Shaping a nanobody against a DUF5666 domain-containing protein

A histidine, set in a loop between a proline and a pair of glycines, was the landmark of this site. The target was a DUF5666 domain-containing protein from Acetobacteraceae, and the binder was a nanobody, numbered sequentially along its chain. Every structure and binding effect here came from a model's predictions, and none should be taken as an experimental result.

Target: MNRRDNLALLPILAGLAATPAMAQRRGPHGGLLAGSAGHEVELVAETTNVRIYLIDHGRVAAPRAGDTARLAIQEGQANRTVNLAASGDAFVAALDTPIVAGARVVVSGRMPDGHTVQGRFVMP

Starting nanobody: QVQLVESGGGLVQAGGSLRLSCGASGTSFTINAMGWYRQASGKQRELVASITSDGDIYYADSVKGRFTISRDNAKNTVYLQMNSLKPEDTAVYYCKAGVGLRGLFHSYWGQGTQVTVSS

The predicted pose of the binder on its target:
């Protein structure tokens, strides 16, 4: 009766994306798919642009207008950050240089309902 | 390089059906997803249906239960069976292939096929 500890302290999330990084799934646009169950992100990185799609329980969820997403990119010892703006059904940004194979990428964003989502990728 | 050839568009009355097909050809590529997008006049292009190399299938809410995507693995061909068509389904339908090629991602698009649903 005196259990005031709640399971809201789930140590959850961080381990999933990091541990199985090499078992990357494909999303509906052919990009890389990662995240937690029901709250996933799809990364589509082309030569001169990048797109992030929010996937809510298997459905593409359009970002709220005015929301942003972020890529943290590690290429060897170099780091860069790309901020993406909501545009239609995706977050989009131009790339000055392509993201190289082997780069480690962390995507951070927010679902239209306010939930945060994160995905970790190794660029193939 | 990947070439996409669409067929099957046309004019149909509301309540009718159409089947679109799209074949992908080319050399030395891995198709990560194939699917259908549509663009109605004055609107942004939207995903209609997609099937991934892992076999996962995605539909837009507006078409779920009426449209069915399928794939012929042997021919790199995707089909969209469109049933119970409505005037709001009128659009140019584009096939898209998302491919991986030596560490780079590329999107390839067909030229589009018009679907017109009359009331």
């Amino acid at each position: 009766m005196n259990r005031r500890d709640n399971l809201a302290l789930l140590p959850i999330l961080a381990g999933l994306a990091a541990t199985p990084a090499m078992a990357q799934r494909r999303g509906p646009h052919g990009g890389l798919l990662a995240g937690s169950a029901g709250h996933e992100v799809e990364l589509v990185a082309e030569t001169t642009n990048v797109r992030i799609y929010l996937i809510d329980h298997g459905r593409v969820a359009a970002p709220r207008a005015g929301d942003t997403a972020r890529l943290a990119i590690q290429e060897g010892q170099a780091n860069r950050t790309v901020n993406l703006a909501a545009s239609g059904d995706a977050f989009v940004a131009a790339l000055d240089t392509p993201i190289v194979a082997g780069a480690r990428v962390v995507v951070s964003g927010r679902m239209p309902d306010g939930h945060t989502v994160q995905g970790r990728f190794v660029m193939p | 390089q990947v070439q996409l050839v669409e067929s099957g568009g046309g004019l149909v009355q509301a309540g009718g059906s159409l089947r679109l097909s799209c074949g992908a050809s080319g050399t030395s590529f891995t198709i990560n997803a194939m699917g259908w997008y549509r663009q109605a006049s004055g609107k942004q292009r939207e995903l209609v249906a997609s099937i991934t190399s892992d076999g996962d299938i995605y539909y837009a809410d507006s078409v779920k239960g009426r449209f069915t995507i399928s794939r012929d693995n042997a021919k790199n061909t995707v089909y969209l069976q469109m049933n119970s068509l409505k005037p709001e389904d009128t659009a140019v339908y584009y096939c898209k292939a998302g491919v991986g090629l030596r560490g780079l991602f590329h999107s390839y698009w067909g030229q589009g096929t018009q679907v017109t649903v009359s009331s």

The histidine was the target's His29, in the loop running from Arg26 to Gly30. Each step made substitutions in the nanobody and was compared with the parent sequence, the best design up to that point.

1. We began with tyrosine in place of Asn32, asparagine in place of Asp56, isoleucine in place of Tyr58 and proline in place of Phe105. On the target, Asn32 had hydrogen-bonded to Arg26 and Gly30, and Asp56 had paired with Arg25. Tyr58 had rested on Gly27, Pro28 and Gly58, and Phe105 on His29, Gly30, Val44 and Glu46. The calculation strongly disfavored the combination. No reliable pose emerged, and no single substitution could be blamed.

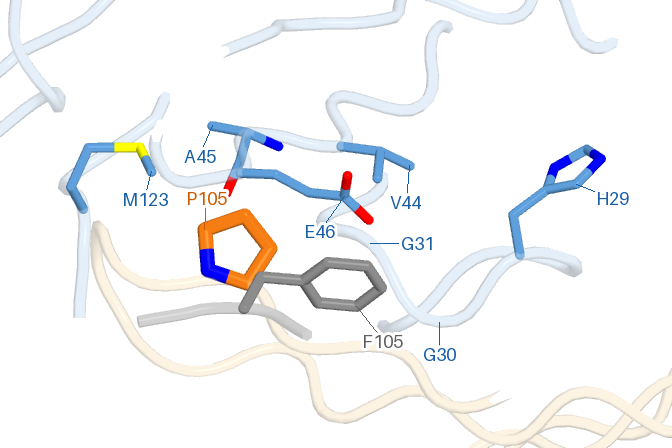
Proline in place of Phe105, overlaid on the parent's pose near target His29, Val44 and Glu46, with the old side chain gray, the new one orange and target residues blue. Only one of the repeated predictions is pictured each time, with dashes for its possible hydrogen bonds; a bond that most other predictions lack is treated as absent in the text.

2. This step put threonine in place of Asp54, leucine in place of Asp56, serine in place of Tyr58 and threonine in place of Gly98. Asp54 had hydrogen-bonded to the target's Arg26 backbone, Asp56 and Tyr58 had the contacts just described, and Gly98 had grazed His29. Binding was predicted to suffer badly. The model could not place the nanobody confidently, perhaps because so much of CDR2's contact was altered at once.

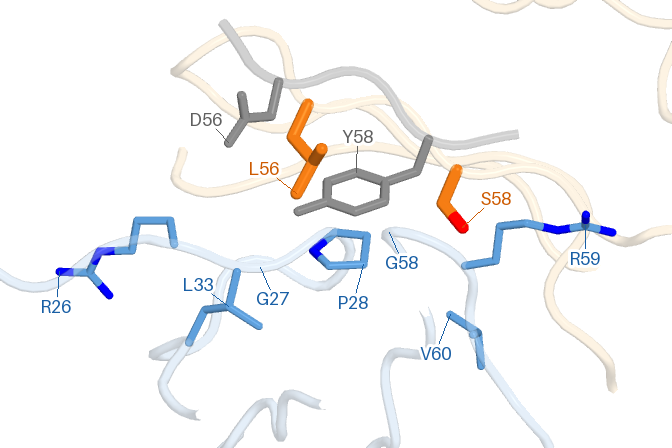
Serine in place of Tyr58 and leucine in place of Asp56, near target Arg26, Gly27 and Pro28.

3. Leucine went in place of Phe105, the CDR3 ring lying against the target's His29, Gly30, Val44 and Glu46. The variant outperformed in silico and became the parent sequence. Leucine kept Gly30 and Val44 and formed a backbone-to-backbone hydrogen bond with Ala45, while the binder's Leu104 reached the target's Pro98. A smaller hydrophobic side chain probably let CDR3 settle closer to the target's strand.

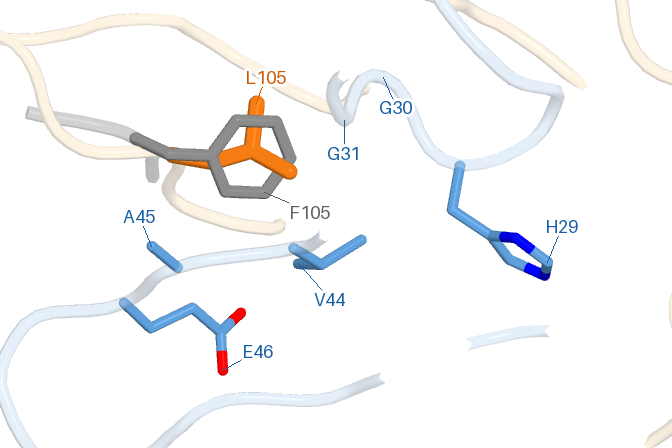
Leucine in place of Phe105, near target Gly30, Val44 and Ala45.

4. Next came arginine in place of Leu104, the CDR3 residue touching the target's Pro98. The calculation disfavored it. Arginine lay against Glu46, Thr47 and Pro98 but made no salt bridge, so it may have paid for partly burying a charge and gained little in return.

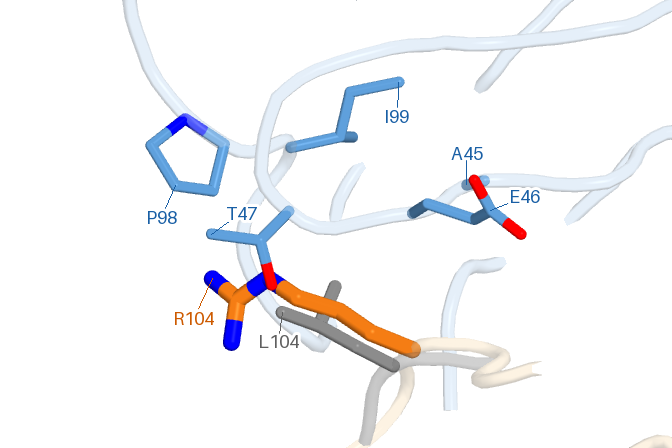
Arginine in place of Leu104, near target Glu46, Thr47 and Pro98.

5. Here we had lysine in place of Asn32, threonine in place of Ile57, glutamine in place of Gly100 and valine in place of Leu104. Asn32 had touched the target's Arg26 and Gly30, and Leu104 its Pro98; the other two had no lasting contact. The set was predicted to improve binding and was carried forward. Gln100 hydrogen-bonded to Arg26 and lay against it and Pro124, Val104 met Glu46 and Thr47, and Thr57 stayed clear. Lys32 leaned on Arg26 despite their like charges. Glutamine's new reach was a plausible benefit, but the credit belonged to the group.

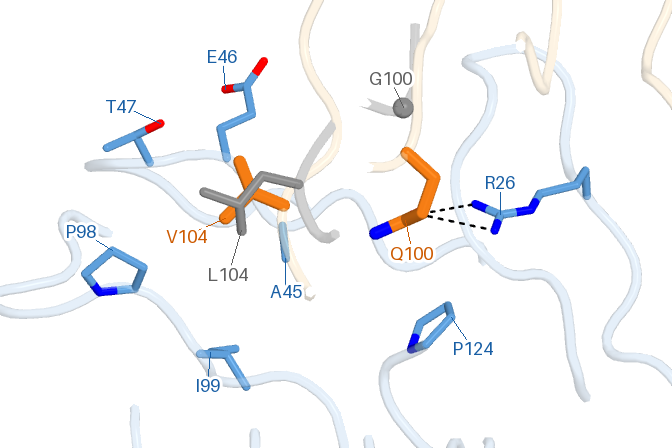
Valine in place of Leu104 and glutamine in place of Gly100, near target Arg26, Glu46, Thr47 and Pro124.

6. Histidine was put in place of Ser107, a CDR3 residue that by now only brushed the target's Glu46. It underperformed badly in silico. Yet the histidine hydrogen-bonded to both Glu46 and the His29 backbone, so the contacts did not explain the result.

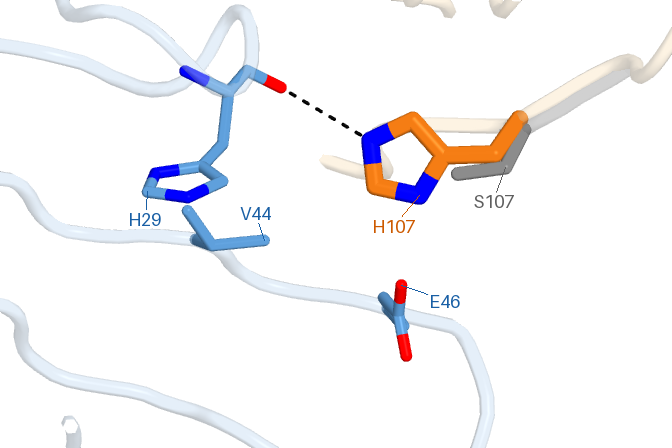
Histidine in place of Ser107, near target His29, Val44 and Glu46.

7. Threonine in place of Asp54 was tested alone, at the CDR2 position bonded to the target's Arg26 backbone. This was predicted to impair binding severely. No trustworthy pose was found. Aspartate's carboxylate may have mattered both as a hydrogen-bond acceptor and as a negative charge beside two target arginines.

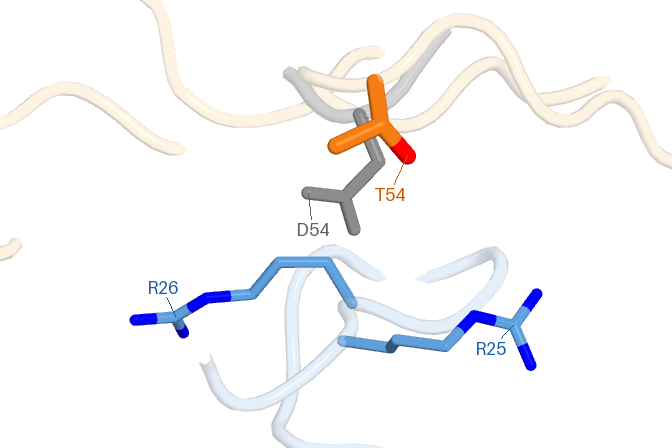
Threonine in place of Asp54, overlaid on the parent's pose near target Arg25 and Arg26.

8. We then tried lysine in place of Ser107, which sat at the fringe of the target's Glu46. The calculation came down heavily against it. Although a salt bridge had seemed possible, no dependable pose formed. Taken with the histidine, this suggested little tolerance for a larger side chain here.

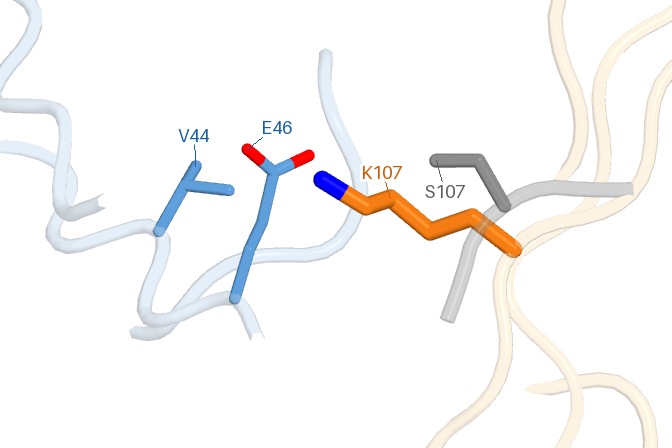
Lysine in place of Ser107, overlaid on the parent's pose near target Val44 and Glu46.

9. Glutamine went in place of Tyr58, which in this parent covered the target's Gly27 and Pro28 and hydrogen-bonded to the Arg26 backbone. The variant fell far short in silico. Its placement was uncertain. Glutamine could offer hydrogen bonds, but it presumably missed the flat ring that suits a glycine and proline surface.

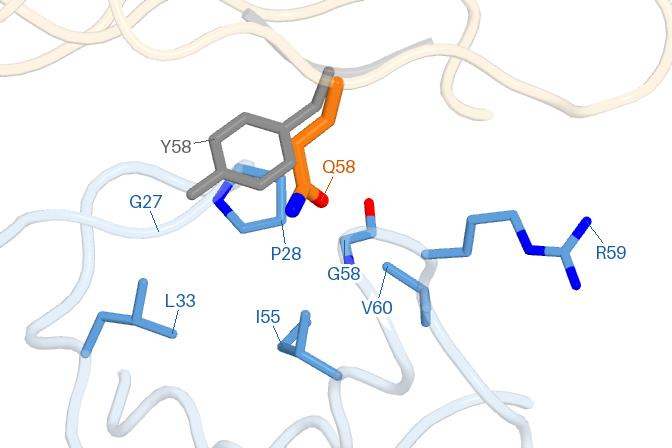
Glutamine in place of Tyr58, overlaid on the parent's pose near target Gly27 and Pro28.

10. This step had alanine in place of Ser50, a CDR2 residue that touched the target's Pro28 and hydrogen-bonded to its backbone. The predicted loss of binding was large. Alanine still touched Pro28, and the binder's Tyr37 gained a hydrogen bond to His29, but the bond to Pro28 was gone. Since only a hydroxyl had been removed, that bond was probably important.

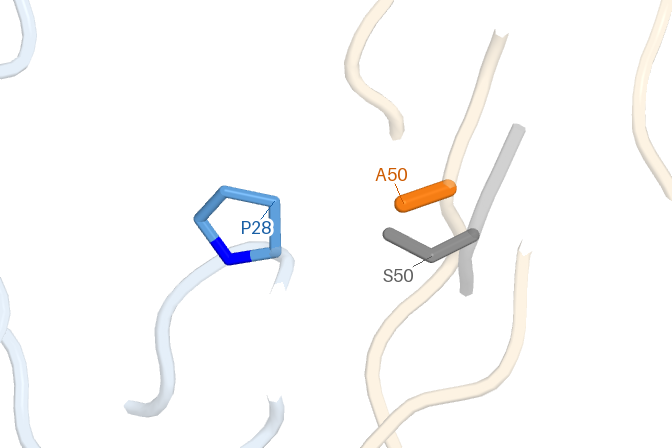
Alanine in place of Ser50, beside target Pro28.

11. Arginine was put in place of Tyr58, the ring over the target's Gly27 and Pro28, with its bond to Arg26. It was strongly disfavored by the calculation. Arginine kept Pro28 and formed a salt bridge with Glu40, and the binder's Tyr37 and Ser107 gained hydrogen bonds. However, Ser50 lost its bond to Pro28, and Gln100 no longer nestled against Arg26 and Pro124. The gains apparently could not make up for a disturbed fit around the loop.

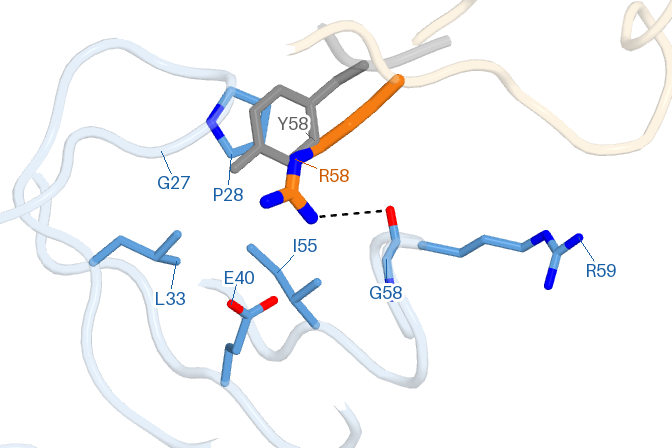
Arginine in place of Tyr58, near target Gly27, Pro28 and Glu40.

12. Isoleucine in place of Tyr58 came next, again replacing the contacts with the target's Arg26, Gly27 and Pro28. It underperformed by a wide margin in silico. The model found no convincing arrangement, suggesting that a branched hydrophobic group could not stand in for a flat ring.

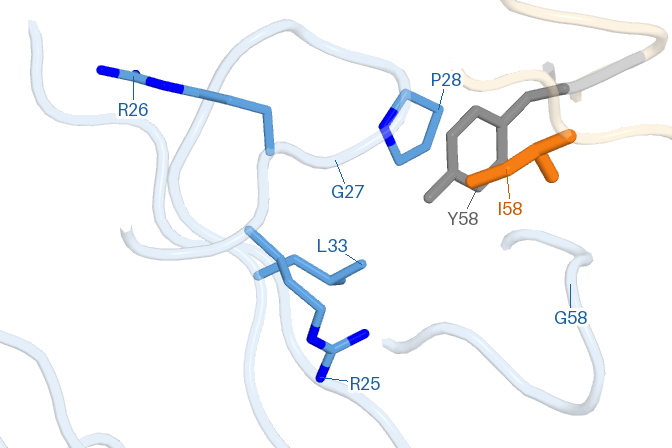
Isoleucine in place of Tyr58, near target Arg26, Gly27 and Pro28.

13. In CDR1, isoleucine went in place of Ala33, which had only skimmed the target's Gly27, His29 and Gly30. The calculation favored it, and it joined the parent sequence. Isoleucine pressed against His29 and Gly30, probably filling space that alanine had left empty. The binder's Lys96 gained a hydrogen bond to the His29 backbone and Ser107 one to Glu46. Lys32's charge no longer sat close to Arg26, though the binder's Thr52 lost contact with that arginine.

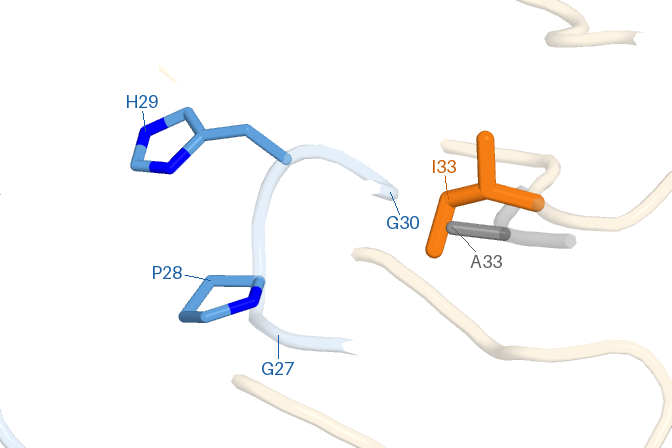
Isoleucine in place of Ala33, near target Gly27, His29 and Gly30.

14. We tried leucine in place of Ser50, the hydrogen-bond partner of the target's Pro28 backbone. This was predicted to impair binding greatly. The nanobody adopted a different pose, in which leucine made no consistent contact. It lacked the hydroxyl, as alanine had, and was probably too bulky as well.

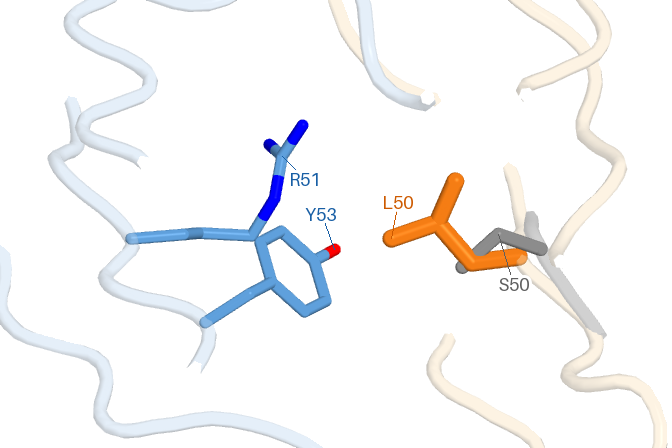
Leucine in place of Ser50, with the two designs superimposed, near target Arg51 and Tyr53.

15. This step combined glycine in place of Ser50, glutamate in place of Tyr58, arginine in place of His106 and asparagine in place of Ser107. Ser50 and Tyr58 had held the target's Arg26 to Pro28 stretch, His106 had grazed Thr47, and Ser107 had bonded to Glu46. In silico, the variant did far worse. No credible pose remained. The cause could not be isolated, although positions 50, 58 and 107 had each proved sensitive alone.

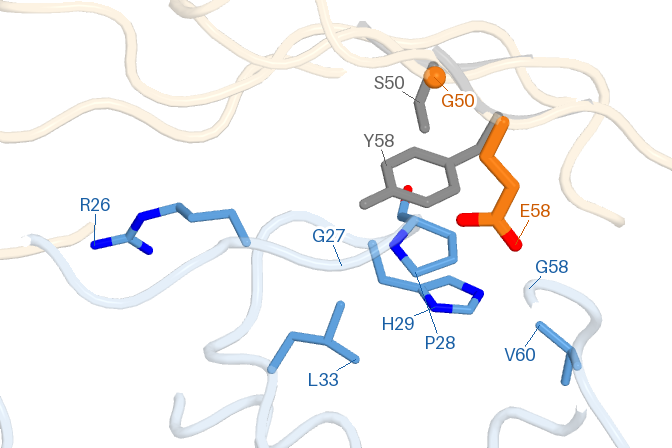
Glutamate in place of Tyr58 and glycine in place of Ser50, overlaid on the parent's pose near target Arg26, Gly27 and Pro28.

16. Leucine was put in place of Gln100, which had hydrogen-bonded to the target's Arg26 and rested against it and Pro124. The calculation disfavored this sharply. Leucine hardly reached either residue, and the binder's Tyr58 let go of Arg26 and Gly27 while picking up Val60. Glutamine's amide had probably helped hold the arginine and its loop in position.

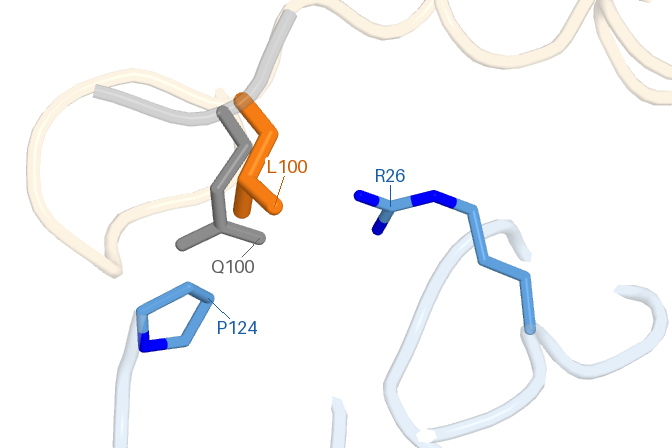
Leucine in place of Gln100, near target Arg26 and Pro124.

17. Here we had leucine in place of Ile33, phenylalanine in place of Tyr58, glycine in place of Arg102 and proline in place of Gly103. Ile33 and Tyr58 had lain along the target's histidine loop, Arg102 had brushed Ile99, Val100, Ala101 and Pro124, and Gly103 had shared a backbone hydrogen bond with Pro124. Predicted binding was essentially unchanged, and the parent sequence stayed. Leu33 kept His29 and Gly30, while Phe58 kept Gly27 and Pro28 without the bond to Arg26. Pro103 traded its backbone bond for contact with Ile99, Val100, Ala101 and Met123, Gly102 only grazed Pro124, and Ser107 lost its bond to Glu46. Gains and losses may have canceled, but the result hinted that position 58 needed its ring more than its hydroxyl.

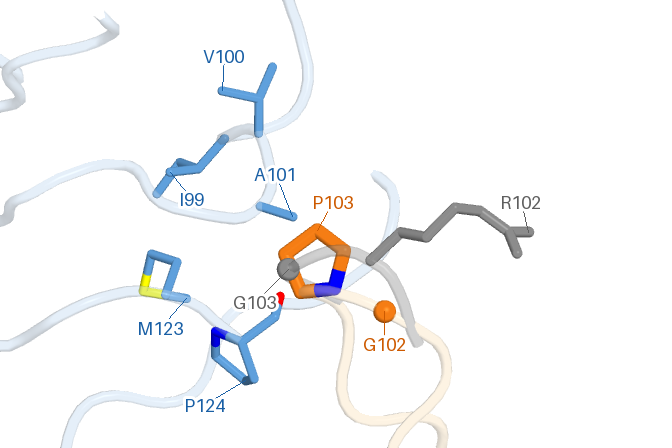
Proline in place of Gly103 and glycine in place of Arg102, near target Ile99, Val100, Met123 and Pro124.

The best design was the one from step 13, carrying Lys32, Ile33, Thr57, Gln100, Val104 and Leu105. It far outperformed the starting nanobody in silico, with a confidently predicted interface.

Final nanobody: QVQLVESGGGLVQAGGSLRLSCGASGTSFTIKIMGWYRQASGKQRELVASITSDGDTYYADSVKGRFTISRDNAKNTVYLQMNSLKPEDTAVYYCKAGVQLRGVLHSYWGQGTQVTVSS

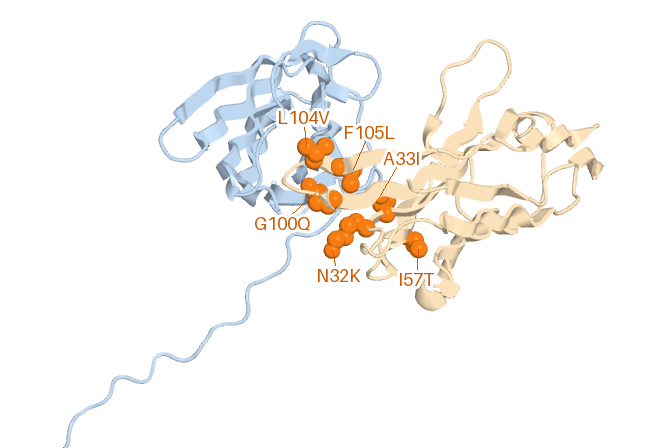
The whole final complex, with the target pale blue, the binder pale orange and side chains that differ from the start as orange spheres.

So what did this target want? The predictions favored a close fit around its Arg26 to Gly30 loop. On the binder, that meant an aromatic ring at 58 over Gly27 and Pro28, serine at 50 for the Pro28 backbone, a medium-sized aliphatic side chain at 33 against His29 and Gly30, and glutamine at 100 for Arg26. They also favored keeping Asp54, although it was not among the final contacts. In the framework, Leu47 against Pro28 and His29, and Asp61 paired with Arg59, contributed contacts but were never varied.

Along the target's Val44 to Thr47 stretch, the predictions favored leucine over phenylalanine at 105, an uncharged aliphatic residue at 104 and a small serine at 107. They argued against non-aromatic residues at 58, losing the hydroxyl at 50, leucine at 100, arginine at 104 and bulk at 107. A new hydrogen bond or salt bridge was not enough by itself to improve predicted binding.